Fitting a Helical Minibinder to a Mixed Greasy and Charged Protein Surface

The target is a DUF5615 family PIN-like protein from the Terrabacteria group. Its site poses a two-sided chemical problem. Strand residues Leu3, Val52 and Val72, with Phe21 beside them, form a greasy patch that wants to be buried. Around it lie polar and charged groups: His12, Gln16 and Glu20 on helices, and Lys54 and Lys70 in loops. A binder has to cover the first without stranding the second.

Target sequence: MRLLLDQNLSRHLVRQLAVEFPGSEHVTGVDLDTATDVEIWEYAADQGLVIVSKDSDFRQLAFLNGPPPKVVGAPDVRVGLISG

The starting binder is a 94-residue helical protein. Its helices 1 and 4 supply most of the contacts, and the loop before helix 4 adds Tyr69.

Starting binder sequence: EKKERIKELEKRFRRLVKEAVELAREFEKSKSLSPEAFMLNLLSILRRLLPGVDEEEFEERFNEIYKEYDYMELSIWAIIFAATYFEELAEALQ

A model of the two together, with the target as the first chain:
């Protein structure tokens, strides 16, 4: 499984995930940092990448167009106060 | 020192990634296991490595999405869930 991490996820996270998912990329690493969501979507489909994003726009694209590519994304997580 | 706390958080995050991926690989091999068992095992990892994480929020979100994903995709989802929490902790320490 190869991942394409959206710009909203840190490059540090890409490095951690790349240990377990070799060949994974961040959009900045493939010159997609200024690309539209549709361009990123089409690139991921062409390259057989799974889009990983916190952005609901990719989930909307998945709903409208269907896979490929698959999108894995957390919804906006409301973070409460940490009990601690 | 704050830098030592951040390094410990990063170490725990790396362990979480490894354990979540290993769990998914185990569940893929064992066809008799359920998404509920998978969720409970992910929570066990989170509780150990991320004490204070909102387990109710994790359960609620997991139950909304688990039918869309296979086990490895669910582990990736859980890692993203955890990454937001670790980033907030690291930011608070700076």

The structures below are computed, and every effect on binding comes from a prediction model, not from a laboratory measurement. Whether any of these designs really binds is unknown. Each trial makes two substitutions in the template, the best design so far.

1. Problem: Can the binder's loop and the end of its helix 4 take a swap of character, Y69E with E88L? Tyr69 packs on the target's Lys70 and Val72 and hydrogen-bonds to the backbone of Val71, while Glu88 packs on Val79.
Solution: The pair is predicted to be tolerated, with no real gain, so the template stays. Glu69 only grazes Val71, and Leu88 still packs on Val79. The binder's Val17 picks up Leu17 and Glu20, which may offset the loss at 69.

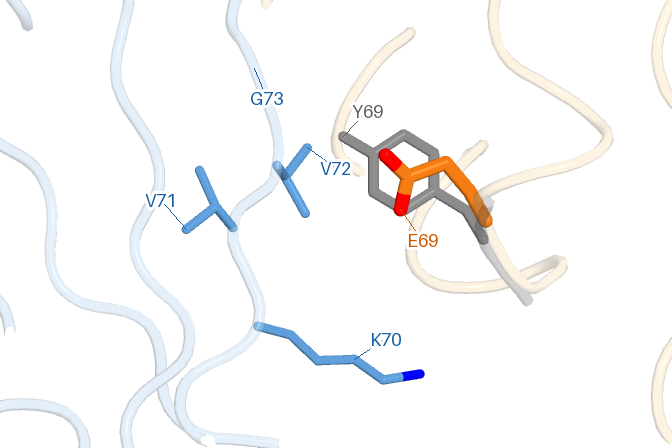
Close-up of Y69E, with the old side chain in gray, the new one in orange and the target's Lys70, Val71, Val72 and Gly73 in blue. Here and below, any dashes link polar atoms that lie close in one sampled model; only those that persist from model to model count as bonds in the text.

2. Problem: How much does the greasy patch depend on greasy partners? The substitutions are F13S in helix 1, where Phe13 packs on the target's Leu13, and I76R in helix 4, where Ile76 packs on Leu3, Phe21, Val52 and Val72.
Solution: The pair is predicted to be severely damaging, and the template is kept. The model gives no reliable placement for the variant, so its new contacts cannot be read. A likely reason is that both substitutions put polar groups where the target offers mostly hydrophobic surface.

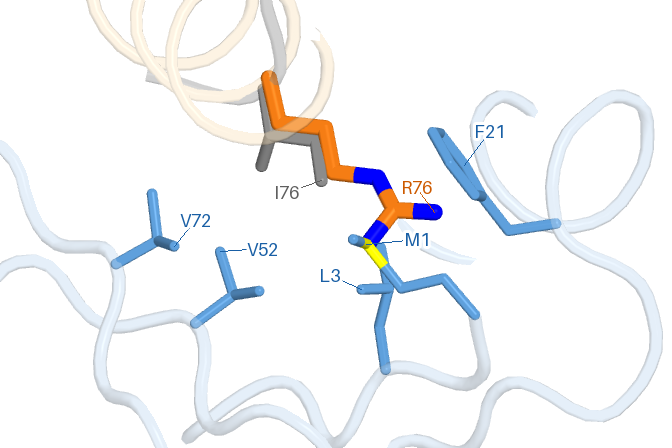
Close-up of I76R, laid onto the earlier design's pose, with the target's Met1, Leu3, Phe21, Val52 and Val72.

3. Problem: Does helix 4 need its tryptophan? W77Y changes a residue in only slight contact with the target's Val72, Gly73, Ala74 and Pro75; E88A shortens the side chain that packs on Val79.
Solution: By the score, the variant is neither superior nor inferior in any meaningful way, and the template is unchanged. Tyr77 packs on Pro75 and Ala88 still reaches Val79, although the binder's Arg14 loses Gln16. Tyrosine keeps an aromatic ring at 77, which may be why little changes.

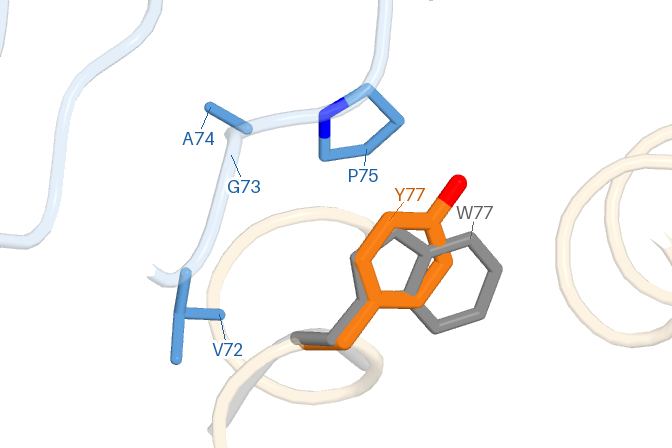
Close-up of W77Y, with the target's Val72, Gly73, Ala74 and Pro75.

4. Problem: Can a more flexible side chain serve the patch better than a branched one? I80M alters a helix 4 residue that packs on the target's Val52 and Ala74. L40D comes with it, in helix 2, where Leu40 has no steady target contact.
Solution: The pair is predicted to improve binding clearly, and both substitutions enter the template. Met80 keeps Val52 and Ala74 and adds Leu13, plausibly because its side chain is longer. Some contacts vanish, including the hydrogen bonds from Glu68 and Tyr69, and the trial cannot say how much L40D contributes.

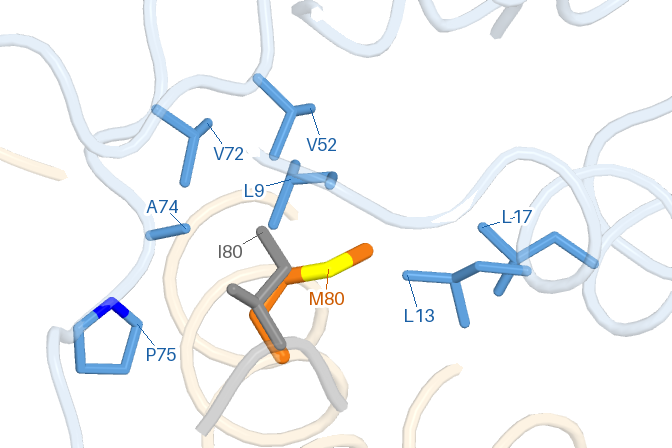
Close-up of I80M, with the target's Leu9, Leu13, Leu17, Val52, Val72, Ala74 and Pro75.

5. Problem: With Met80 in place, can positions 13 and 76 now accept polar groups? F13K replaces a ring packed on the target's Leu13 and Gln16, and I76N replaces a side chain packed on Phe21 and Val72.
Solution: The predicted effect is strongly negative, and neither substitution is kept. Again the model cannot settle on a placement, so there are no new contacts to interpret. The likely reason is the loss of hydrophobic cover, though the two positions are not separated here.

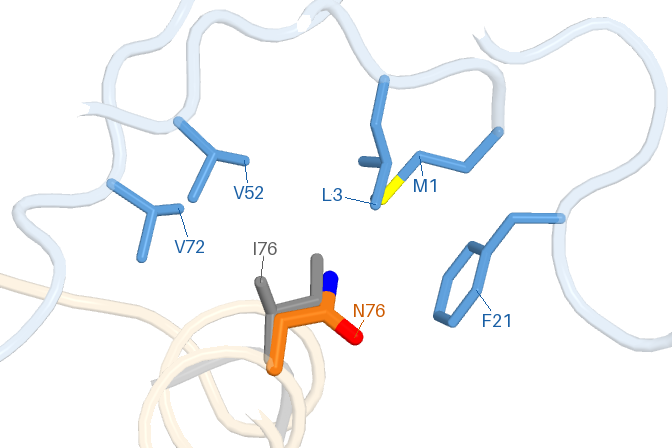
Close-up of I76N, laid onto the earlier design's pose, with the target's Met1, Leu3, Phe21, Val52 and Val72.

6. Problem: Can the edge of the interface make use of the target's lysines? T84D places an acid in helix 4, where Thr84 packs on the target's Val77 and Val79. E68M removes an acid from helix 3, where Glu68 has no steady contact.
Solution: The pair is expected to enhance affinity clearly, and both substitutions join the template. Asp84 forms a salt bridge with Lys54, a natural match of opposite charges, while Met68 makes only faint contact with Arg59 and Lys70. The binder also shifts, and Glu10 and Phe13 now pack on His12, so the gain has no single proven source.

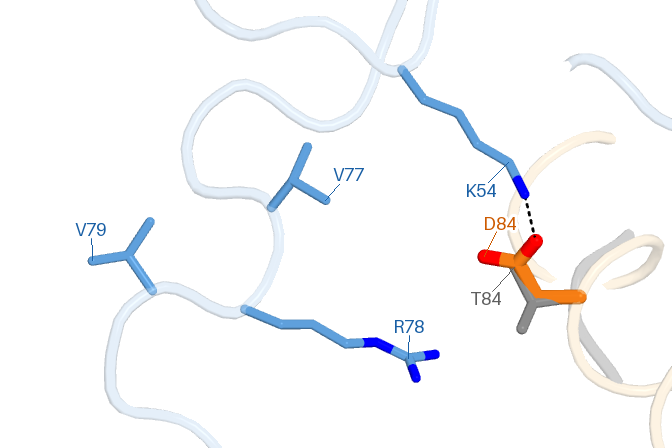
Close-up of T84D, with the target's Lys54, Val77, Arg78 and Val79.

7. Problem: Could the loop's aromatic group move along by one residue? Y69D removes a tyrosine that packs on the target's Val72 and hydrogen-bonds to the backbone of Val71 and Gly73. D70W adds a tryptophan where Asp70 has no steady contact.
Solution: The variant is inferior by the score, and the template stands. Trp70 does pack on Met1, Val50 and Lys70, but Asp69 holds nothing steadily, the pose shifts, and the binder's Glu73 loses its salt bridge with Lys70. The new ring probably does not repay those losses.

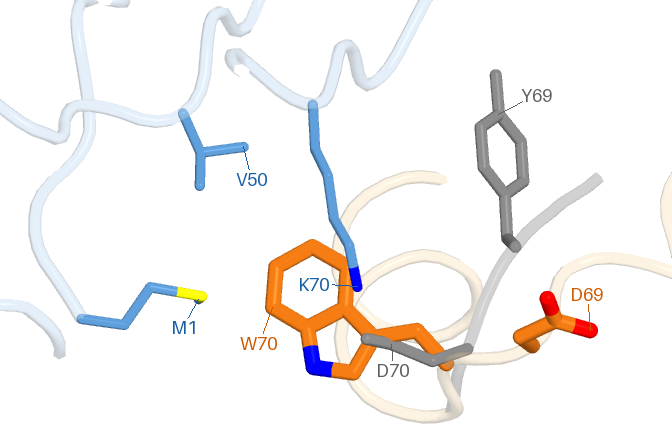
Close-up of Y69D and D70W, with the old binder laid onto the new pose, and the target's Met1, Val50 and Lys70.

8. Problem: Will a long, positively charged side chain do at 69? Y69R replaces the same tyrosine, with its packing and backbone hydrogen bonds. F86L, in helix 4, replaces a ring that packs on the target's His12.
Solution: The pair is predicted to impair binding, so the template is retained. Arg69 merely brushes Arg59, Leu86 has no steady contact, and the pose shifts. Arginine near the target's own arginine and lysine is a poor charge match, which may contribute.

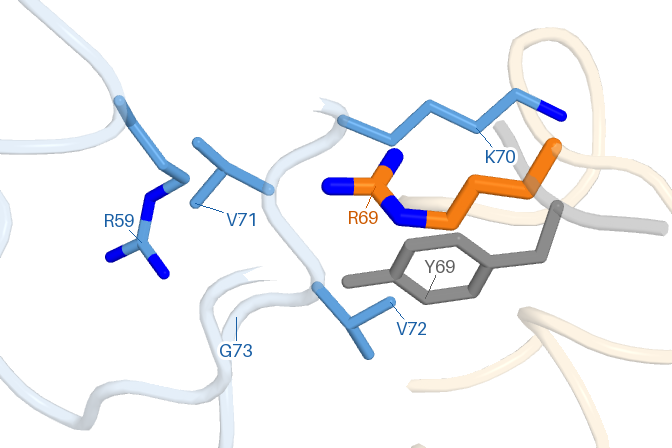
Close-up of Y69R, with the target's Arg59, Lys70, Val71, Val72 and Gly73.

9. Problem: Can small or polar groups replace two helix 4 aromatics? W77S alters a residue that lightly touches the target's Val72 and Gly73, and F86Q alters the ring on His12.
Solution: The pair is expected to reduce affinity, and the template remains. Ser77 gains a hydrogen bond to the backbone of Gly73, but Gln86 hardly meets His12, and the binder's Glu87 loses its hydrogen bond to that histidine. Weaker cover of His12 is a plausible cause.

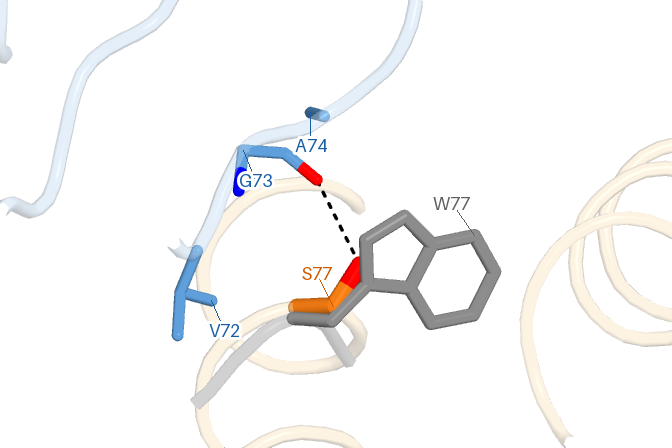
Close-up of W77S, with the target's Val72, Gly73 and Ala74.

10. Problem: What if both changes stay hydrophobic? W77F trims the tryptophan beside the target's Val72 and Gly73, and A83V enlarges a small helix 4 residue that packs on Leu13.
Solution: The predicted effect is strongly negative, and the template is untouched. Phe77 packs on Pro75 and Val83 still packs on Leu13, yet the binder's Glu87 loses its packing on Ser10 and its hydrogen bond to His12. Those losses hint at crowding near 83, but the contacts do not fully explain so large a drop.

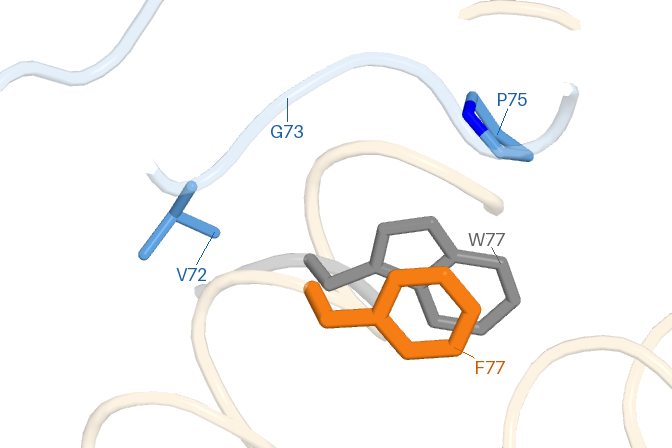
Close-up of W77F, with the target's Val72, Gly73 and Pro75.

11. Problem: Would a large ring at 83 bury more of the target? A83F replaces the alanine on Leu13, and E88D shortens an acid that now has no steady contact.
Solution: The variant is predicted to be damaging, and the template holds. Phe83 gains Ser10 and His12 beside Leu13. In exchange, the binder's Glu10 loses its hydrogen bond to His12 and Glu87 loses Ser10. The bulky ring probably displaces better-matched polar contacts.

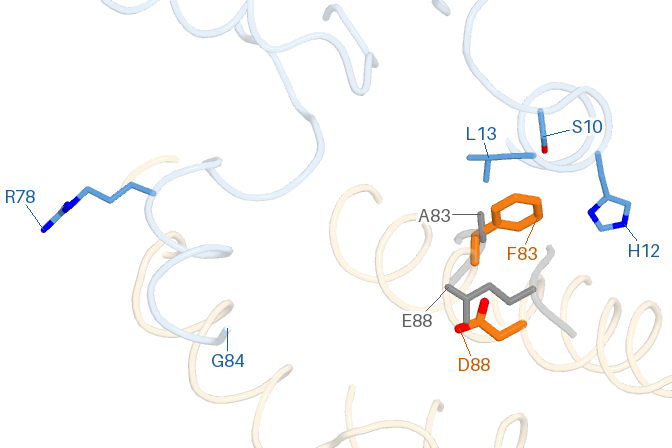
Close-up of A83F and E88D, with the target's Ser10, His12, Leu13, Arg78 and Gly84.

12. Problem: Are two of the binder's arginines replaceable? R14N changes a helix 1 residue that packs on the target's Gln16; R61Y changes a helix 3 residue with no steady contact.
Solution: The pair is predicted to be tolerated, with almost no net effect, and is not carried forward. Asn14 still packs on Gln16 and adds a hydrogen bond to it, while Tyr61 packs on Pro75. Neither arginine has a charged partner on the target here, which may be why losing them costs little.

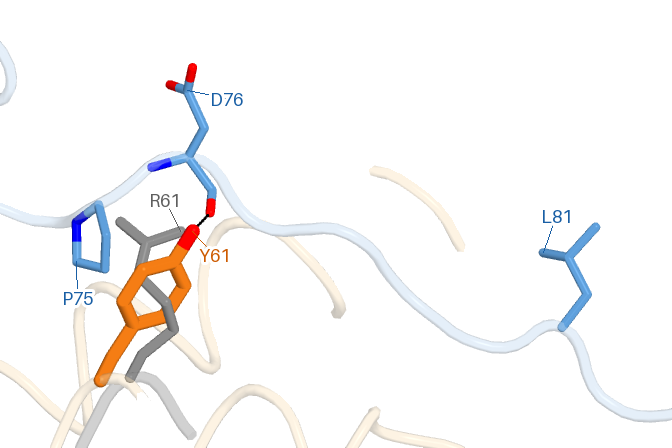
Close-up of R61Y, with the target's Pro75, Asp76 and Leu81.

13. Problem: Is a small hydrophobic residue enough at 13? F13A shrinks the ring that packs on the target's His12, Leu13 and Gln16. E87V removes a helix 4 acid that hydrogen-bonds to Ser10 and His12.
Solution: The pair is predicted to be severely damaging, so the template stays. Ala13 keeps His12 and Leu13 but not Gln16, and Val87 has no steady contact. Lost size at 13 and lost polarity at 87 could both matter; the trial does not divide the blame.

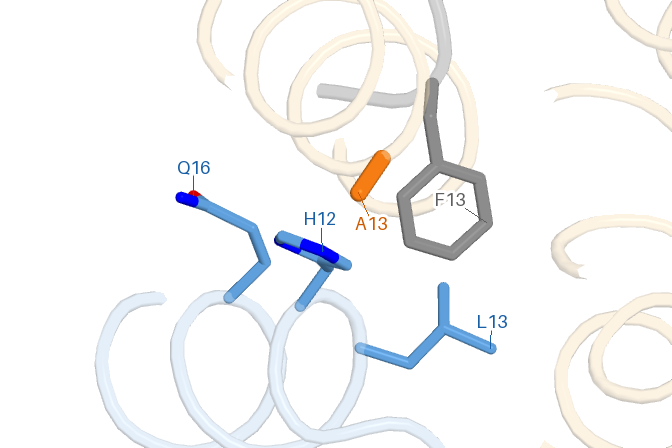
Close-up of F13A, with the target's His12, Leu13 and Gln16.

14. Problem: Can milder changes pass at two contact positions? I76T swaps the isoleucine on the target's Leu3, Phe21, Val52 and Val72 for a smaller, more polar residue. E87D keeps the acid that bonds to Ser10 and His12 but shortens it.
Solution: Affinity is expected to fall sharply, and the template is kept. Thr76 packs on Met1 and Leu3 but gives up Phe21, Val52 and Val72, while Asp87 scarcely meets Ser10. Reduced hydrophobic cover at 76 and shorter reach at 87 are both likely factors.

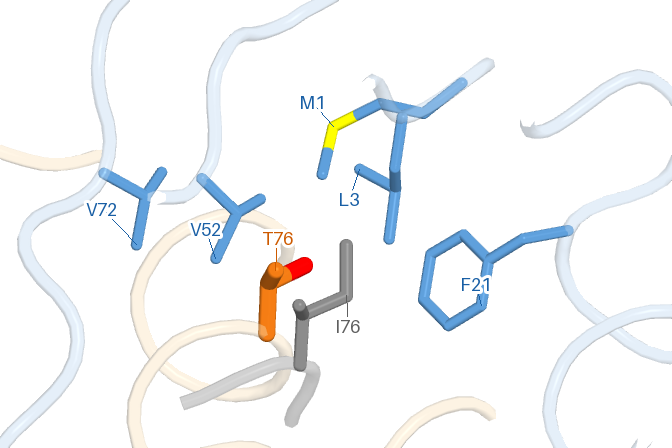
Close-up of I76T, with the target's Met1, Leu3, Phe21, Val52 and Val72.

15. Problem: Does more grease help around His12? E10L replaces a helix 1 acid that packs on and hydrogen-bonds to the target's His12, and A83L enlarges the alanine on Leu13.
Solution: The variant is far inferior by the score, and the template does not change. Leu10 packs on Gln16 instead of His12 and cannot replace the hydrogen bond, as its side chain is nonpolar. Leu83 still packs on Leu13, but Phe13 of the binder loses His12.

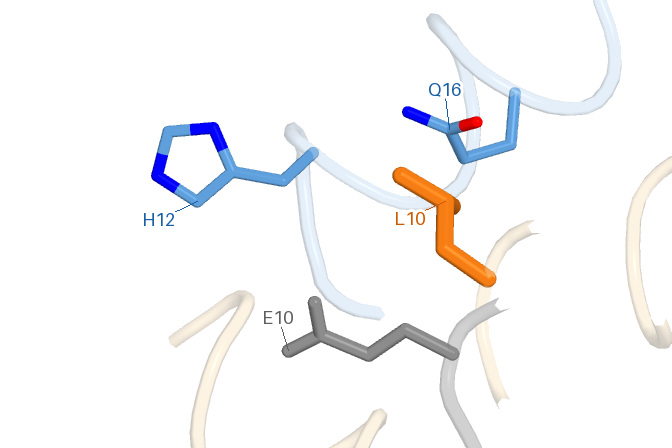
Close-up of E10L, with the target's His12 and Gln16.

16. Problem: What happens when charge is reversed beside the target's Lys70? E73K replaces an acid that forms a salt bridge with that lysine and packs on it and Val72. M72S trims a side chain that packs on Met1 and Phe21.
Solution: The pair is predicted to be severely damaging, and the template survives. Lys73 packs on Met1, Val50, Lys70 and Val72, so contact alone is not lacking, but like charges now meet at Lys70. Ser72 barely reaches Met1, so lost hydrophobic cover may add to the harm.

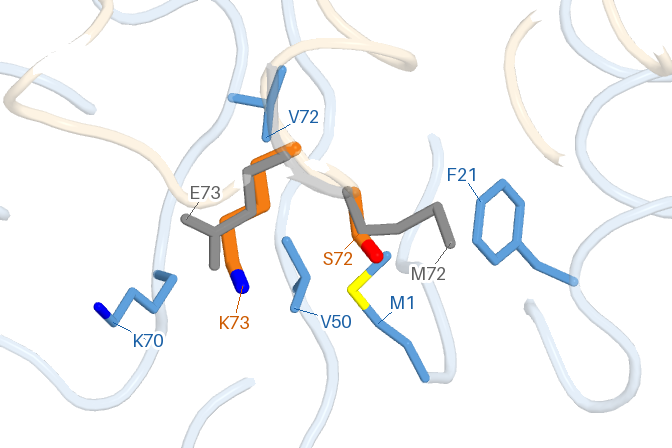
Close-up of E73K and M72S, with the target's Met1, Phe21, Val50, Lys70 and Val72.

17. Problem: Could position 13 speak to His12 through an acid? F13E replaces the ring on the target's His12, Leu13 and Gln16, and W77R replaces the tryptophan near Val72 and Gly73.
Solution: The predicted effect is negative, and the template stays. Glu13 does hydrogen-bond to His12, but it leaves Leu13 and Gln16; Arg77 packs on Val72. The pose shifts, and the binder's Glu10 and Tyr69 lose hydrogen bonds. One new polar contact probably does not make up for the ring.

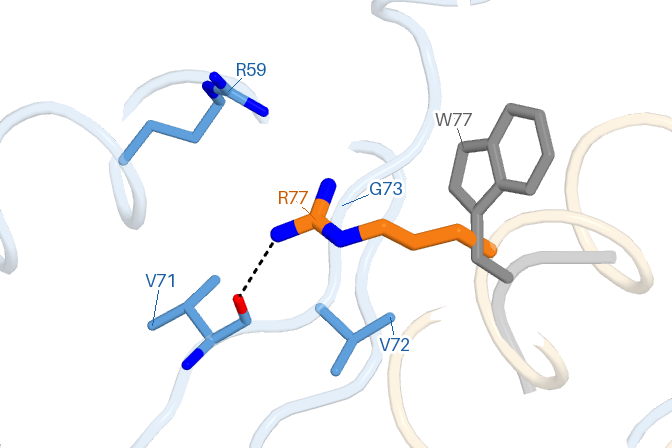
Close-up of W77R, with the target's Arg59, Val71, Val72 and Gly73.

18. Problem: Can the loop and the greasy patch change together? Y69R replaces the tyrosine on the target's Val72 that bonds to the backbone of Val71 and Gly73, and I76T again replaces the isoleucine on Leu3, Phe21, Val52 and Val72.
Solution: The pair is predicted to impair binding severely, and it is not adopted. Arg69 only skims Val71. Thr76 keeps Leu3 and Val72 and meets Met1, but loses Phe21 and Val52, and the pose shifts. Weaker hydrophobic cover is the likely theme, with both positions possibly involved.

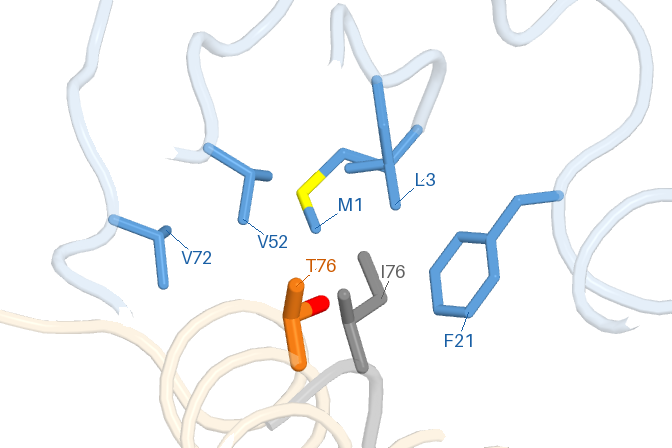
Close-up of I76T, with the target's Met1, Leu3, Phe21, Val52 and Val72.

The best design overall is the one that emerges from trial 6. It carries L40D, I80M, E68M and T84D, and is predicted to be far superior to the starting binder.

Final binder sequence: EKKERIKELEKRFRRLVKEAVELAREFEKSKSLSPEAFMDNLLSILRRLLPGVDEEEFEERFNEIYKMYDYMELSIWAIMFAADYFEELAEALQ

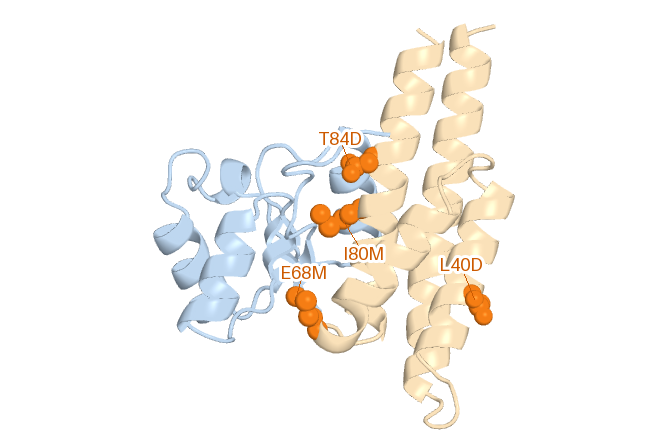
The whole final complex, with the target in pale blue, the binder in pale orange and the side chains that differ from the start as orange spheres.

What this target wants from a binder is a greasy core with well-placed acids around it. For the core, the predictions favor isoleucine at 76: arginine, asparagine and threonine all accompany large predicted losses, though always alongside a second substitution. They favor phenylalanine at 13, where serine, lysine, alanine and glutamate all fare worse, again in pairs. Met72 and Met80 complete this cover in the final model.

Around the core, the predictions favor acids that meet the target's polar groups: Glu10 and Glu87 near His12, Glu73 at Lys70, and Asp84 at Lys54. Tyr69 looks useful for its packing and backbone hydrogen bonds. Its replacement by glutamate is tolerated in the starting design, but aspartate and arginine appear only in losing pairs later.

The predictions advise against polar groups over the greasy patch, a positive charge facing Lys70, and anything larger than alanine at 83, where valine, leucine and phenylalanine all appear in losing pairs. Positions 14, 61 and 88 seem more forgiving. Position 77 is less clear: tyrosine is tolerated, while phenylalanine, serine and arginine occur only in variants that score worse, each with a partner that may share the blame.